# Pairing a minibinder with the strands of a cytoskeletal protein

The site on this polymer-forming cytoskeletal protein from Xylanibacillus composti posed a mixed chemical problem. Its strands offered backbone groups that need hydrogen-bond partners, while its side chains placed oily and aromatic surfaces beside charged glutamates.

Target sequence: MPMSMLGRKKPDEGKLDTLIGQGTEIEGVLRSTGSIRIEGTFSGKLETQGDITIGEQALAKSDMQARHVWIAGQVIGNVQTSGTLSILQGGSLRGDVSCHALVIEEGAFFEGKSHMLQEAAATKEQKAKTQ

Starting minibinder: QPPEADVSLRRARVRGNLYEIEVDVDNPEADVPVEPQHIIFAGKPLKIEFVKKGEVTLEFDGRPITRESEKGAKRIRAVFESQ

Modelled complex:
Amino acid sequence: MPMSMLGRKKPDEGKLDTLIGQGTEIEGVLRSTGSIRIEGTFSGKLETQGDITIGEQALAKSDMQARHVWIAGQVIGNVQTSGTLSILQGGSLRGDVSCHALVIEEGAFFEGKSHMLQEAAATKEQKAKTQ
Amino acid sequence: QPPEADVSLRRARVRGNLYEIEVDVDNPEADVPVEPQHIIFAGKPLKIEFVKKGEVTLEFDGRPITRESEKGAKRIRAVFESQ
């Protein structure tokens, strides 16, 4: 008889919209407006206005578009962020990246073309330089 | 035929106290400086700067690092220690 401990887990705090659990394998396009966490295997494309986290056991053969991206597992594909891309300890990314900030932690690996998004250097004075 | 250089991190391996990077340089003969790139590398800043005409400087945690590539190379390799 299984123990009835399954109902003791607290729900997420409501920020995480999508979780692909360990042992799950999915292929396709995942679009969300909130945060996505991948702990299993995903192939295809991930798109969100929120953040993407690739867990330590995860394998994502996927292009990604998100605000912030954290990679603790393995990613093969291109990553477009409007914020920070962090390759965490043990994480691996092979593919091209576009980000405002790139953080590569101890034990991480990156290989691909990096494109650093430039901060908006324009000021309100740029309009006044007309002639 | 772009007038500016483009420098970018191409490969990084951060393992133990031995760090490896490769930097790609497009148009290394450009004579116009480009804004430095700043990357957080193992918790510390890595600065990649194209100065001019194949001159690229690499700096980690405020200290210059020795590169293994010749001046003007289109791919610059460096292996260095964090301490």

All structures and binding outcomes here were computed by a model, and none was measured in the lab.

At the start, the binder's first strand made backbone hydrogen bonds to target Ala108, Phe110, Gly112 and Ser114. Its third strand and the following loop paired with target Leu102 and Ile104. Each step applied several edits to the reference, meaning the best binder so far.

## Step 1: Ile39 to Leu, Phe41 to Val, Ala42 to Asp

These edits were predicted to be harmful and were dropped. On the binder's third strand, Leu39 still rested against target Leu102, and Asp42 in the next loop kept the backbone bond to target Ile104. Val41, however, hardly reached Ile104, which the phenylalanine had covered, and binder Tyr19 lost its hydrogen bond to target Glu106. Reduced hydrophobic burial may have contributed.

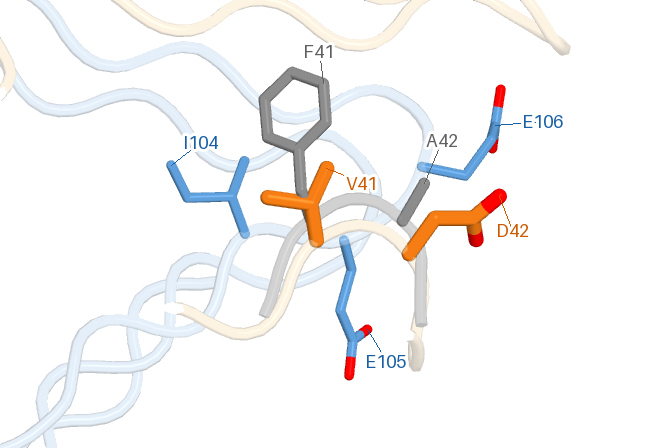
Ala42 to Asp and Phe41 to Val near target Ile104 and Glu106, with old side chains gray, new ones orange and target residues blue. These views use one predicted model apiece and draw its polar contacts as dashes; the description keeps to bonds found in a majority of the models.

## Step 2: Arg13 to Glu, Val14 to Lys, Ile39 to Leu

The model judged this variant less likely to bind. Binder Glu13 and Leu39 preserved the contacts with target Phe109 and Leu102. On the first strand, Lys14 gained a salt bridge to target Glu106 but gave up valine's backbone bond to target Ala108, and binder Tyr19 lost its hydrogen bond. The new charge pair apparently could not cover the costs.

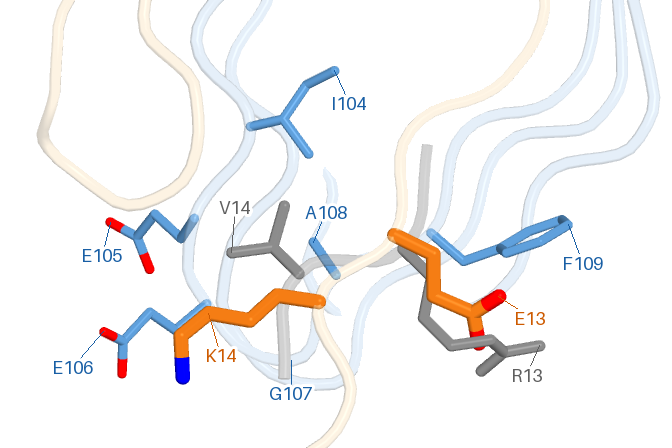
Val14 to Lys and Arg13 to Glu beside target Glu106, Ala108 and Phe109.

## Step 3: Ser8 to Gly, Leu9 to Glu, Ala12 to Ser

This first-strand set was predicted to be very harmful. In the reference, Ser8 only grazed the target, Leu9 lay against target Phe110, and Ala12 paired with that residue's backbone. The variant could not be placed reliably, so its contacts were unknown. Putting a carboxylate against an aromatic surface was one plausible cost.

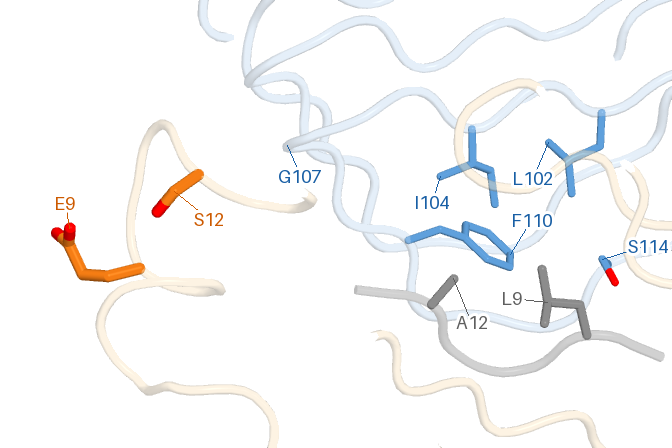
Leu9 to Glu and Ala12 to Ser, overlaid on the reference pose, with target Phe110 and Ser114.

## Step 4: Leu9 to Gln, Arg11 to Asn, Arg13 to Asn

Binding became far less likely, by the model. Leu9 had covered target Phe110, both arginines had leaned on target Phe109, and Arg11 had formed a salt bridge with target Glu111. No dependable arrangement emerged for the variant. The polar amides probably covered the rings poorly, and asparagine also tends to disfavor strands.

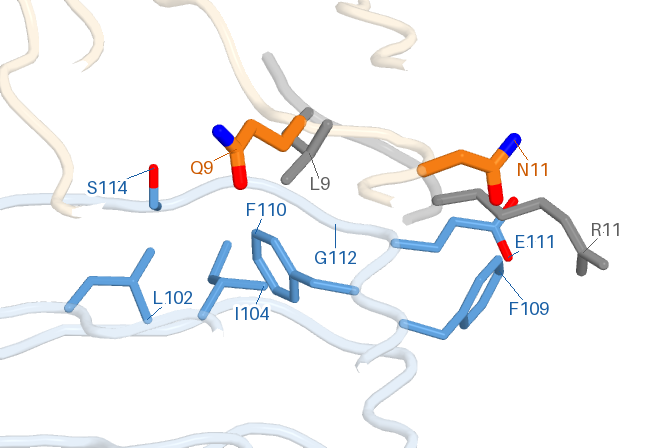
Leu9 to Gln and Arg11 to Asn near target Phe109, Phe110 and Glu111.

## Step 5: Ser8 to Pro, Arg13 to Lys, Val14 to Glu

The predicted harm was large, and the starting design remained the reference. Arg13 had touched target Phe109 and Val14 target Glu106, but the model was unsure where the variant sat. Proline may have disturbed the strand, since it lacks a backbone NH, and Glu14 may have repelled Glu106.

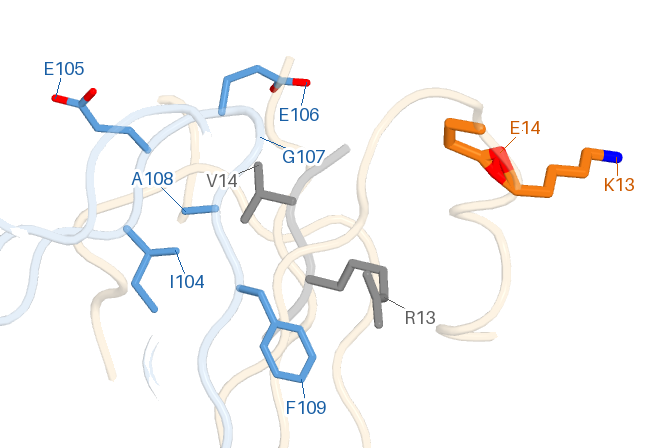
Val14 to Glu and Arg13 to Lys, overlaid on the reference pose, with target Glu106 and Phe109.

## Step 6: Arg11 to Phe, Asp26 to Met

This pair was predicted to be helpful and entered the reference. Arg11 had contacted target Phe109 and Glu111 but also sat near the positive charge of target Arg94. Phe11 instead lay against target Ile104 and bonded to the backbone of target Phe110. The strand pairing slid by two residues, so binder Val7 and Leu9 now partnered target Ser114 and Gly112.

Relief of repulsion and added nonpolar burial could explain the gain. Position 26, on the second strand, only brushed target Lys113 before and after, although its share could not be separated.

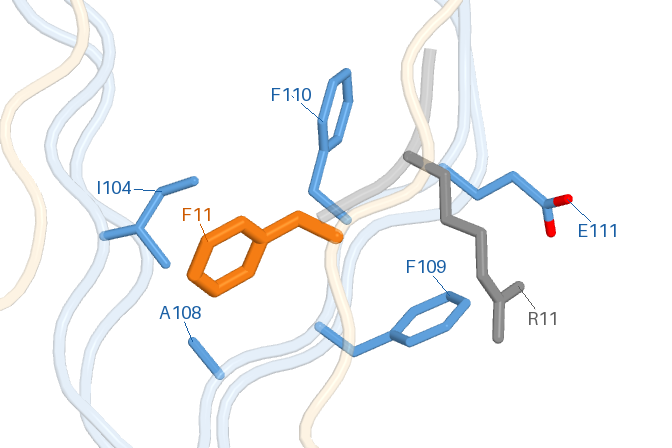
Arg11 to Phe among target Ile104, Phe109, Phe110 and Glu111.

## Step 7: Phe41 to His, Ser82 to Ala

By the model, this variant was much less likely to bind than the new reference. Phe41 had spread across target Ile104, Glu105 and Glu106, whereas His41 offered only a hydrogen bond to the Ile104 backbone. In the binder's loops, Ala82 lost serine's hydrogen bond to Glu106, and Ala42 lost its backbone bond to Ile104. Both packing and polar losses probably mattered.

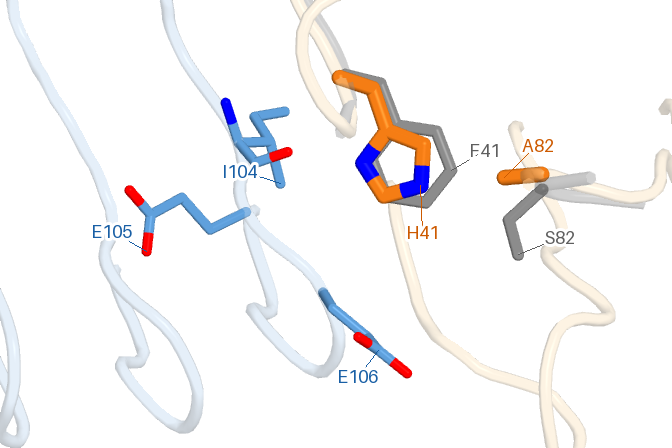
Phe41 to His and Ser82 to Ala with target Ile104, Glu105 and Glu106.

## Step 8: Leu9 to Ala, Glu35 to Ser

The model rated these edits strongly harmful. Ala9 retained the backbone bond to target Gly112 but lost leucine's packing against target Phe110 and Ser114. Loop residue 35 gave up only a marginal contact, while binder Gln37 came away from target Met116. This suggested that backbone pairing at position 9 needed support from a sizable nonpolar side chain.

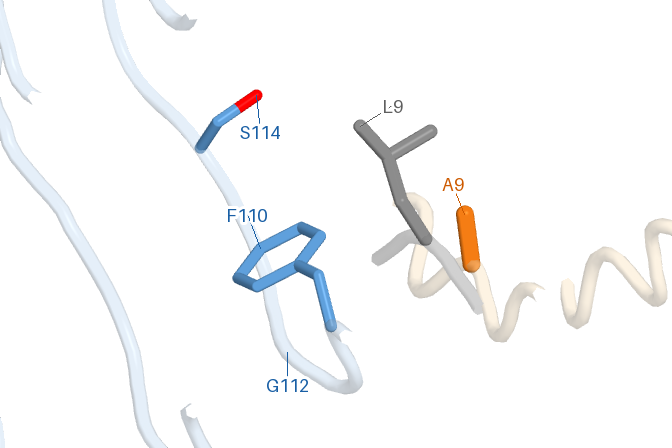
Leu9 to Ala beside target Phe110, Gly112 and Ser114.

## Step 9: Arg10 to Asn, Ile39 to Ala

The modelled likelihood of binding fell sharply. Arg10 had lain along target Glu111 and Ile39 against target Leu102, and the variant yielded no trustworthy complex. Alanine may have been too short to cover the leucine, while asparagine may have loosened the first strand.

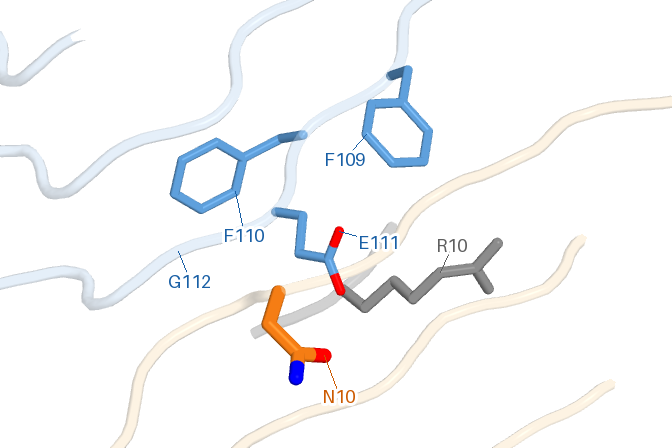
Arg10 to Asn, overlaid on the reference pose, with target Glu111 and Gly112.

## Step 10: Ser8 to Arg, Val14 to Phe

The variant was more likely to bind, by the model, and became the reference. Val14 had lacked a stable contact in the shifted pose, but Phe14 stretched across the target from Ile104 through the loop to Ala108. Arg8 replaced a glancing contact with packing against target Ser114 and a hydrogen bond to target His115. The original strand register returned, pairing binder Leu9 with Ser114. A broad ring plausibly suited this loop, where glycine and alanine leave the backbone accessible.

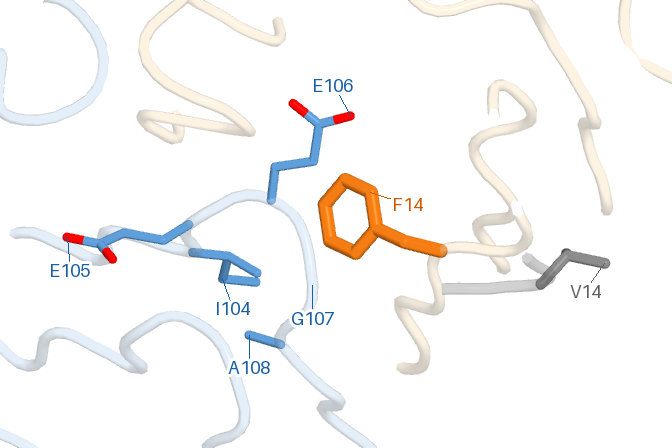
Val14 to Phe, with the earlier binder overlaid on the new pose, along target Ile104 through Ala108.

## Step 11: Arg10 to Asn, Ala12 to Tyr, Phe14 to Pro

Together these were predicted to be severely harmful. Asn10 lost arginine's salt bridge to target Glu111 and its backbone bond to target Gly112. Tyr12 and Pro14 made no lasting contact where their predecessors had engaged target Ile104, Phe110 and the intervening loop, and the register slipped again. Tyrosine was perhaps too bulky, and proline ill suited to a strand.

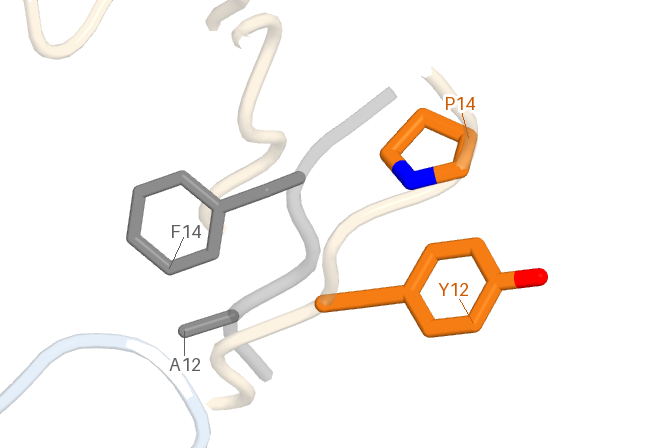
Phe14 to Pro and Ala12 to Tyr, with the earlier binder overlaid on the new pose.

## Step 12: Arg8 to Ser, His38 to Tyr, Ile40 to Thr

The model found this set helpful, and all three edits were carried forward. The contacts did not explain why. Ser8 gave up the hydrogen bond to target His115, and Tyr38 skimmed target Met116 as histidine had. Thr40, beta-branched like isoleucine, preserved the backbone bonds to target Leu102 and Ile104 and the contact with target Val103.

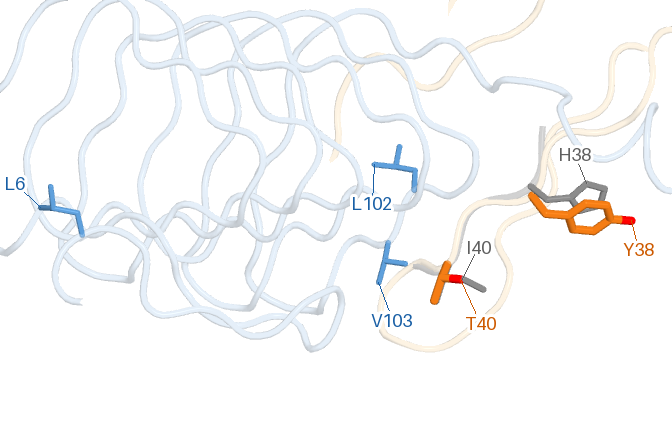
Ile40 to Thr and His38 to Tyr near target Leu102 and Val103.

## Step 13: Phe11 to Arg, Phe14 to Val

Restoring these starting residues made binding less likely in the model. Arg11 touched target Phe109 and Glu111, as Phe11 had. Val14 added backbone bonds to target Gly107 and Ala108 but covered less of the loop, and binder Ala12 parted from target Ile104. Aromatic coverage seemed to be worth more than the extra hydrogen bonds.

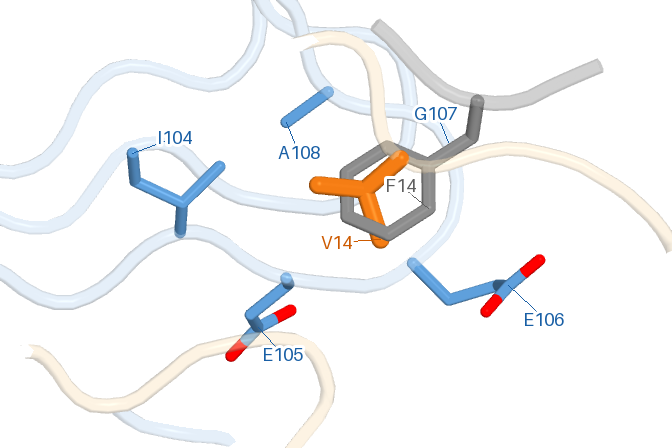
Phe14 to Val along target Ile104 through Ala108.

## Step 14: Ala12 to Leu, Gly16 to His, Ile39 to Asp

This combination was computed to be very harmful. Ala12 had fitted against target Ile104, Ile39 had covered target Leu102, and loop residue Gly16 had scarcely met target Glu106. The variant's placement was too uncertain to interpret. A charge facing Leu102 was a likely liability, as was crowding at position 12.

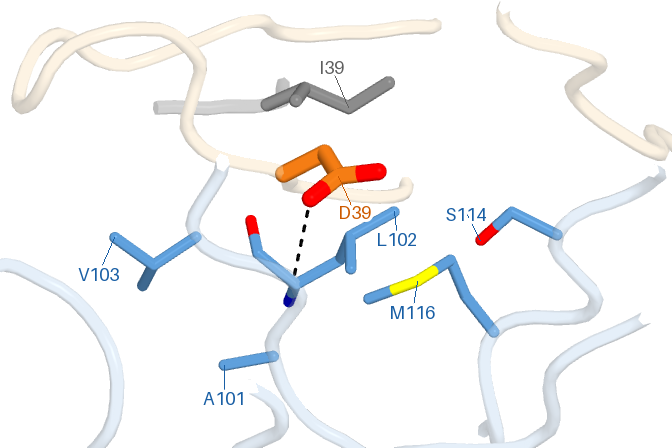
Ile39 to Asp with target Leu102, Val103 and Met116.

## Step 15: Arg10 to Met, Ala12 to Val, Tyr38 to His

The edits were predicted to be harmful, so the reference stood. Met10 and Val12 kept their backbone bonds and added packing, the former against target Gly112 and Lys113 and the latter against target Phe110. Residue 38 stayed at the fringe of the interface. These contacts gave no clear reason for the decline.

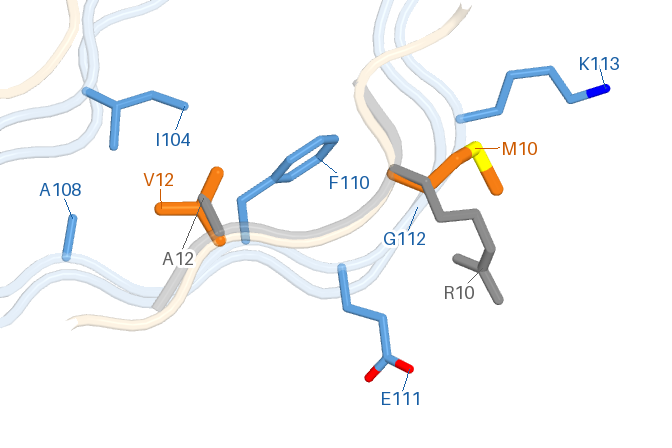
Ala12 to Val and Arg10 to Met near target Ile104, Phe110, Gly112 and Lys113.

## Step 16: Phe11 to Arg, Phe41 to Tyr

By the model, this variant was less likely to bind. Arg11 exchanged the ring's packing against target Phe109 and Glu111 for a salt bridge to Glu111, and binder Leu9 lost a backbone bond to target Ser114. Tyr41 still met target Ile104. An exposed charge pair may have been a poor substitute for the ring, though the tyrosine hydroxyl could also have carried a cost.

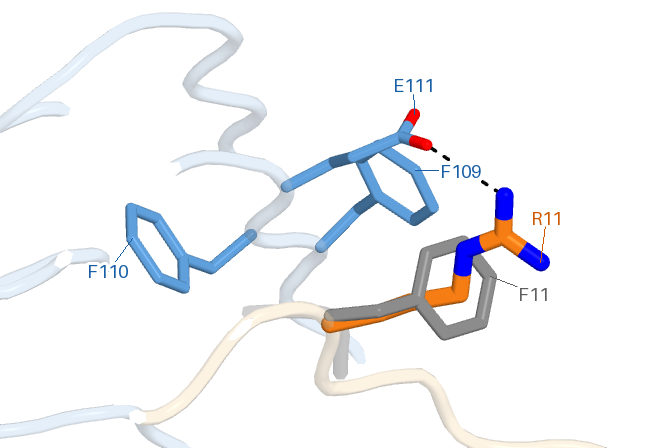
Phe11 to Arg beside target Phe109, Phe110 and Glu111.

## Step 17: Pro3 to Glu, Phe14 to Lys, Thr40 to Ile

The model predicted substantial harm. Loop position 3 had no consistent target contact in either form, and position 40 kept its contacts. Lys14 formed a salt bridge with target Glu106 but abandoned the rest of the surface that Phe14 had covered. Binder Tyr19 also lost its hold on Glu106, and Ala12 left target Ile104. As in step 2, lysine may have displaced Tyr19.

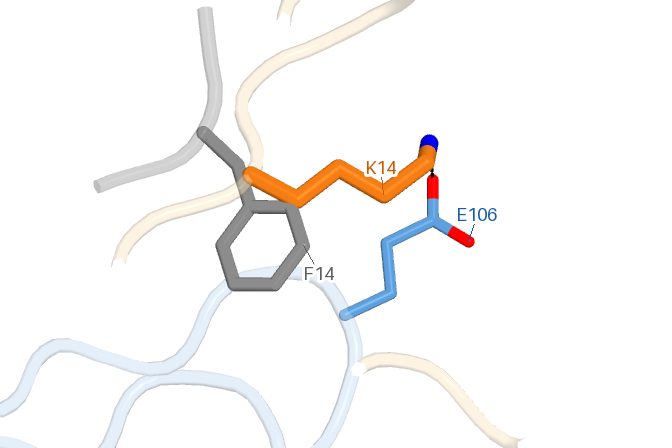
Phe14 to Lys, with the earlier binder overlaid on the new pose, beside target Glu106.

## The final design and what the predictions favored

The best design came from step 12 and was far more likely to bind than the start, by the model. It carried Arg11 to Phe, Val14 to Phe, Asp26 to Met, His38 to Tyr and Ile40 to Thr, and its interface was predicted with confidence.

Final sequence: QPPEADVSLRFARFRGNLYEIEVDVMNPEADVPVEPQYITFAGKPLKIEFVKKGEVTLEFDGRPITRESEKGAKRIRAVFESQ

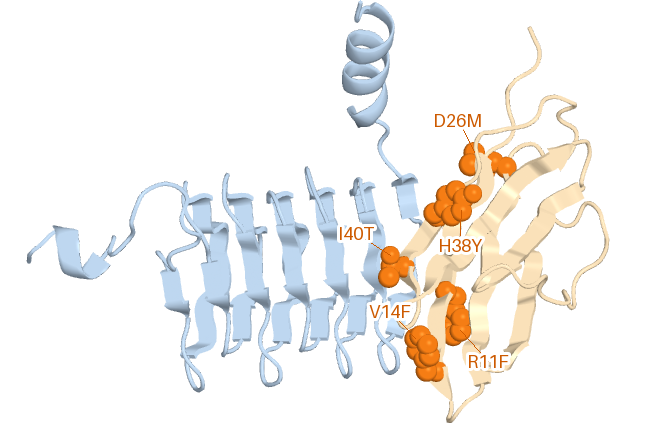
The whole final complex, with the target pale blue, the binder pale orange and side chains that differ from the start as orange spheres.

Because edits always came in groups, the preferences at single positions remained inferences. The predictions favored a binder that paired with the target backbone through positions 9, 10 and 12 on one side and 40 and 42 on the other. Threonine and isoleucine both supported that pairing at position 40.

Over this framework they favored nonpolar cover, with binder Leu9 on target Phe110, Ile39 on target Leu102 and Phe41 on target Ile104. They also preferred phenylalanine at 11 beside target Phe109, a small alanine at 12, and phenylalanine at 14 across the target loop, with room for binder Tyr19 to reach target Glu106.

The model disfavored variants with small or polar residues at 9, 39 or 41, larger residues at 12, or proline in the first strand. It also disfavored those that traded the rings at 11 or 14 for salt bridges to the target's glutamates.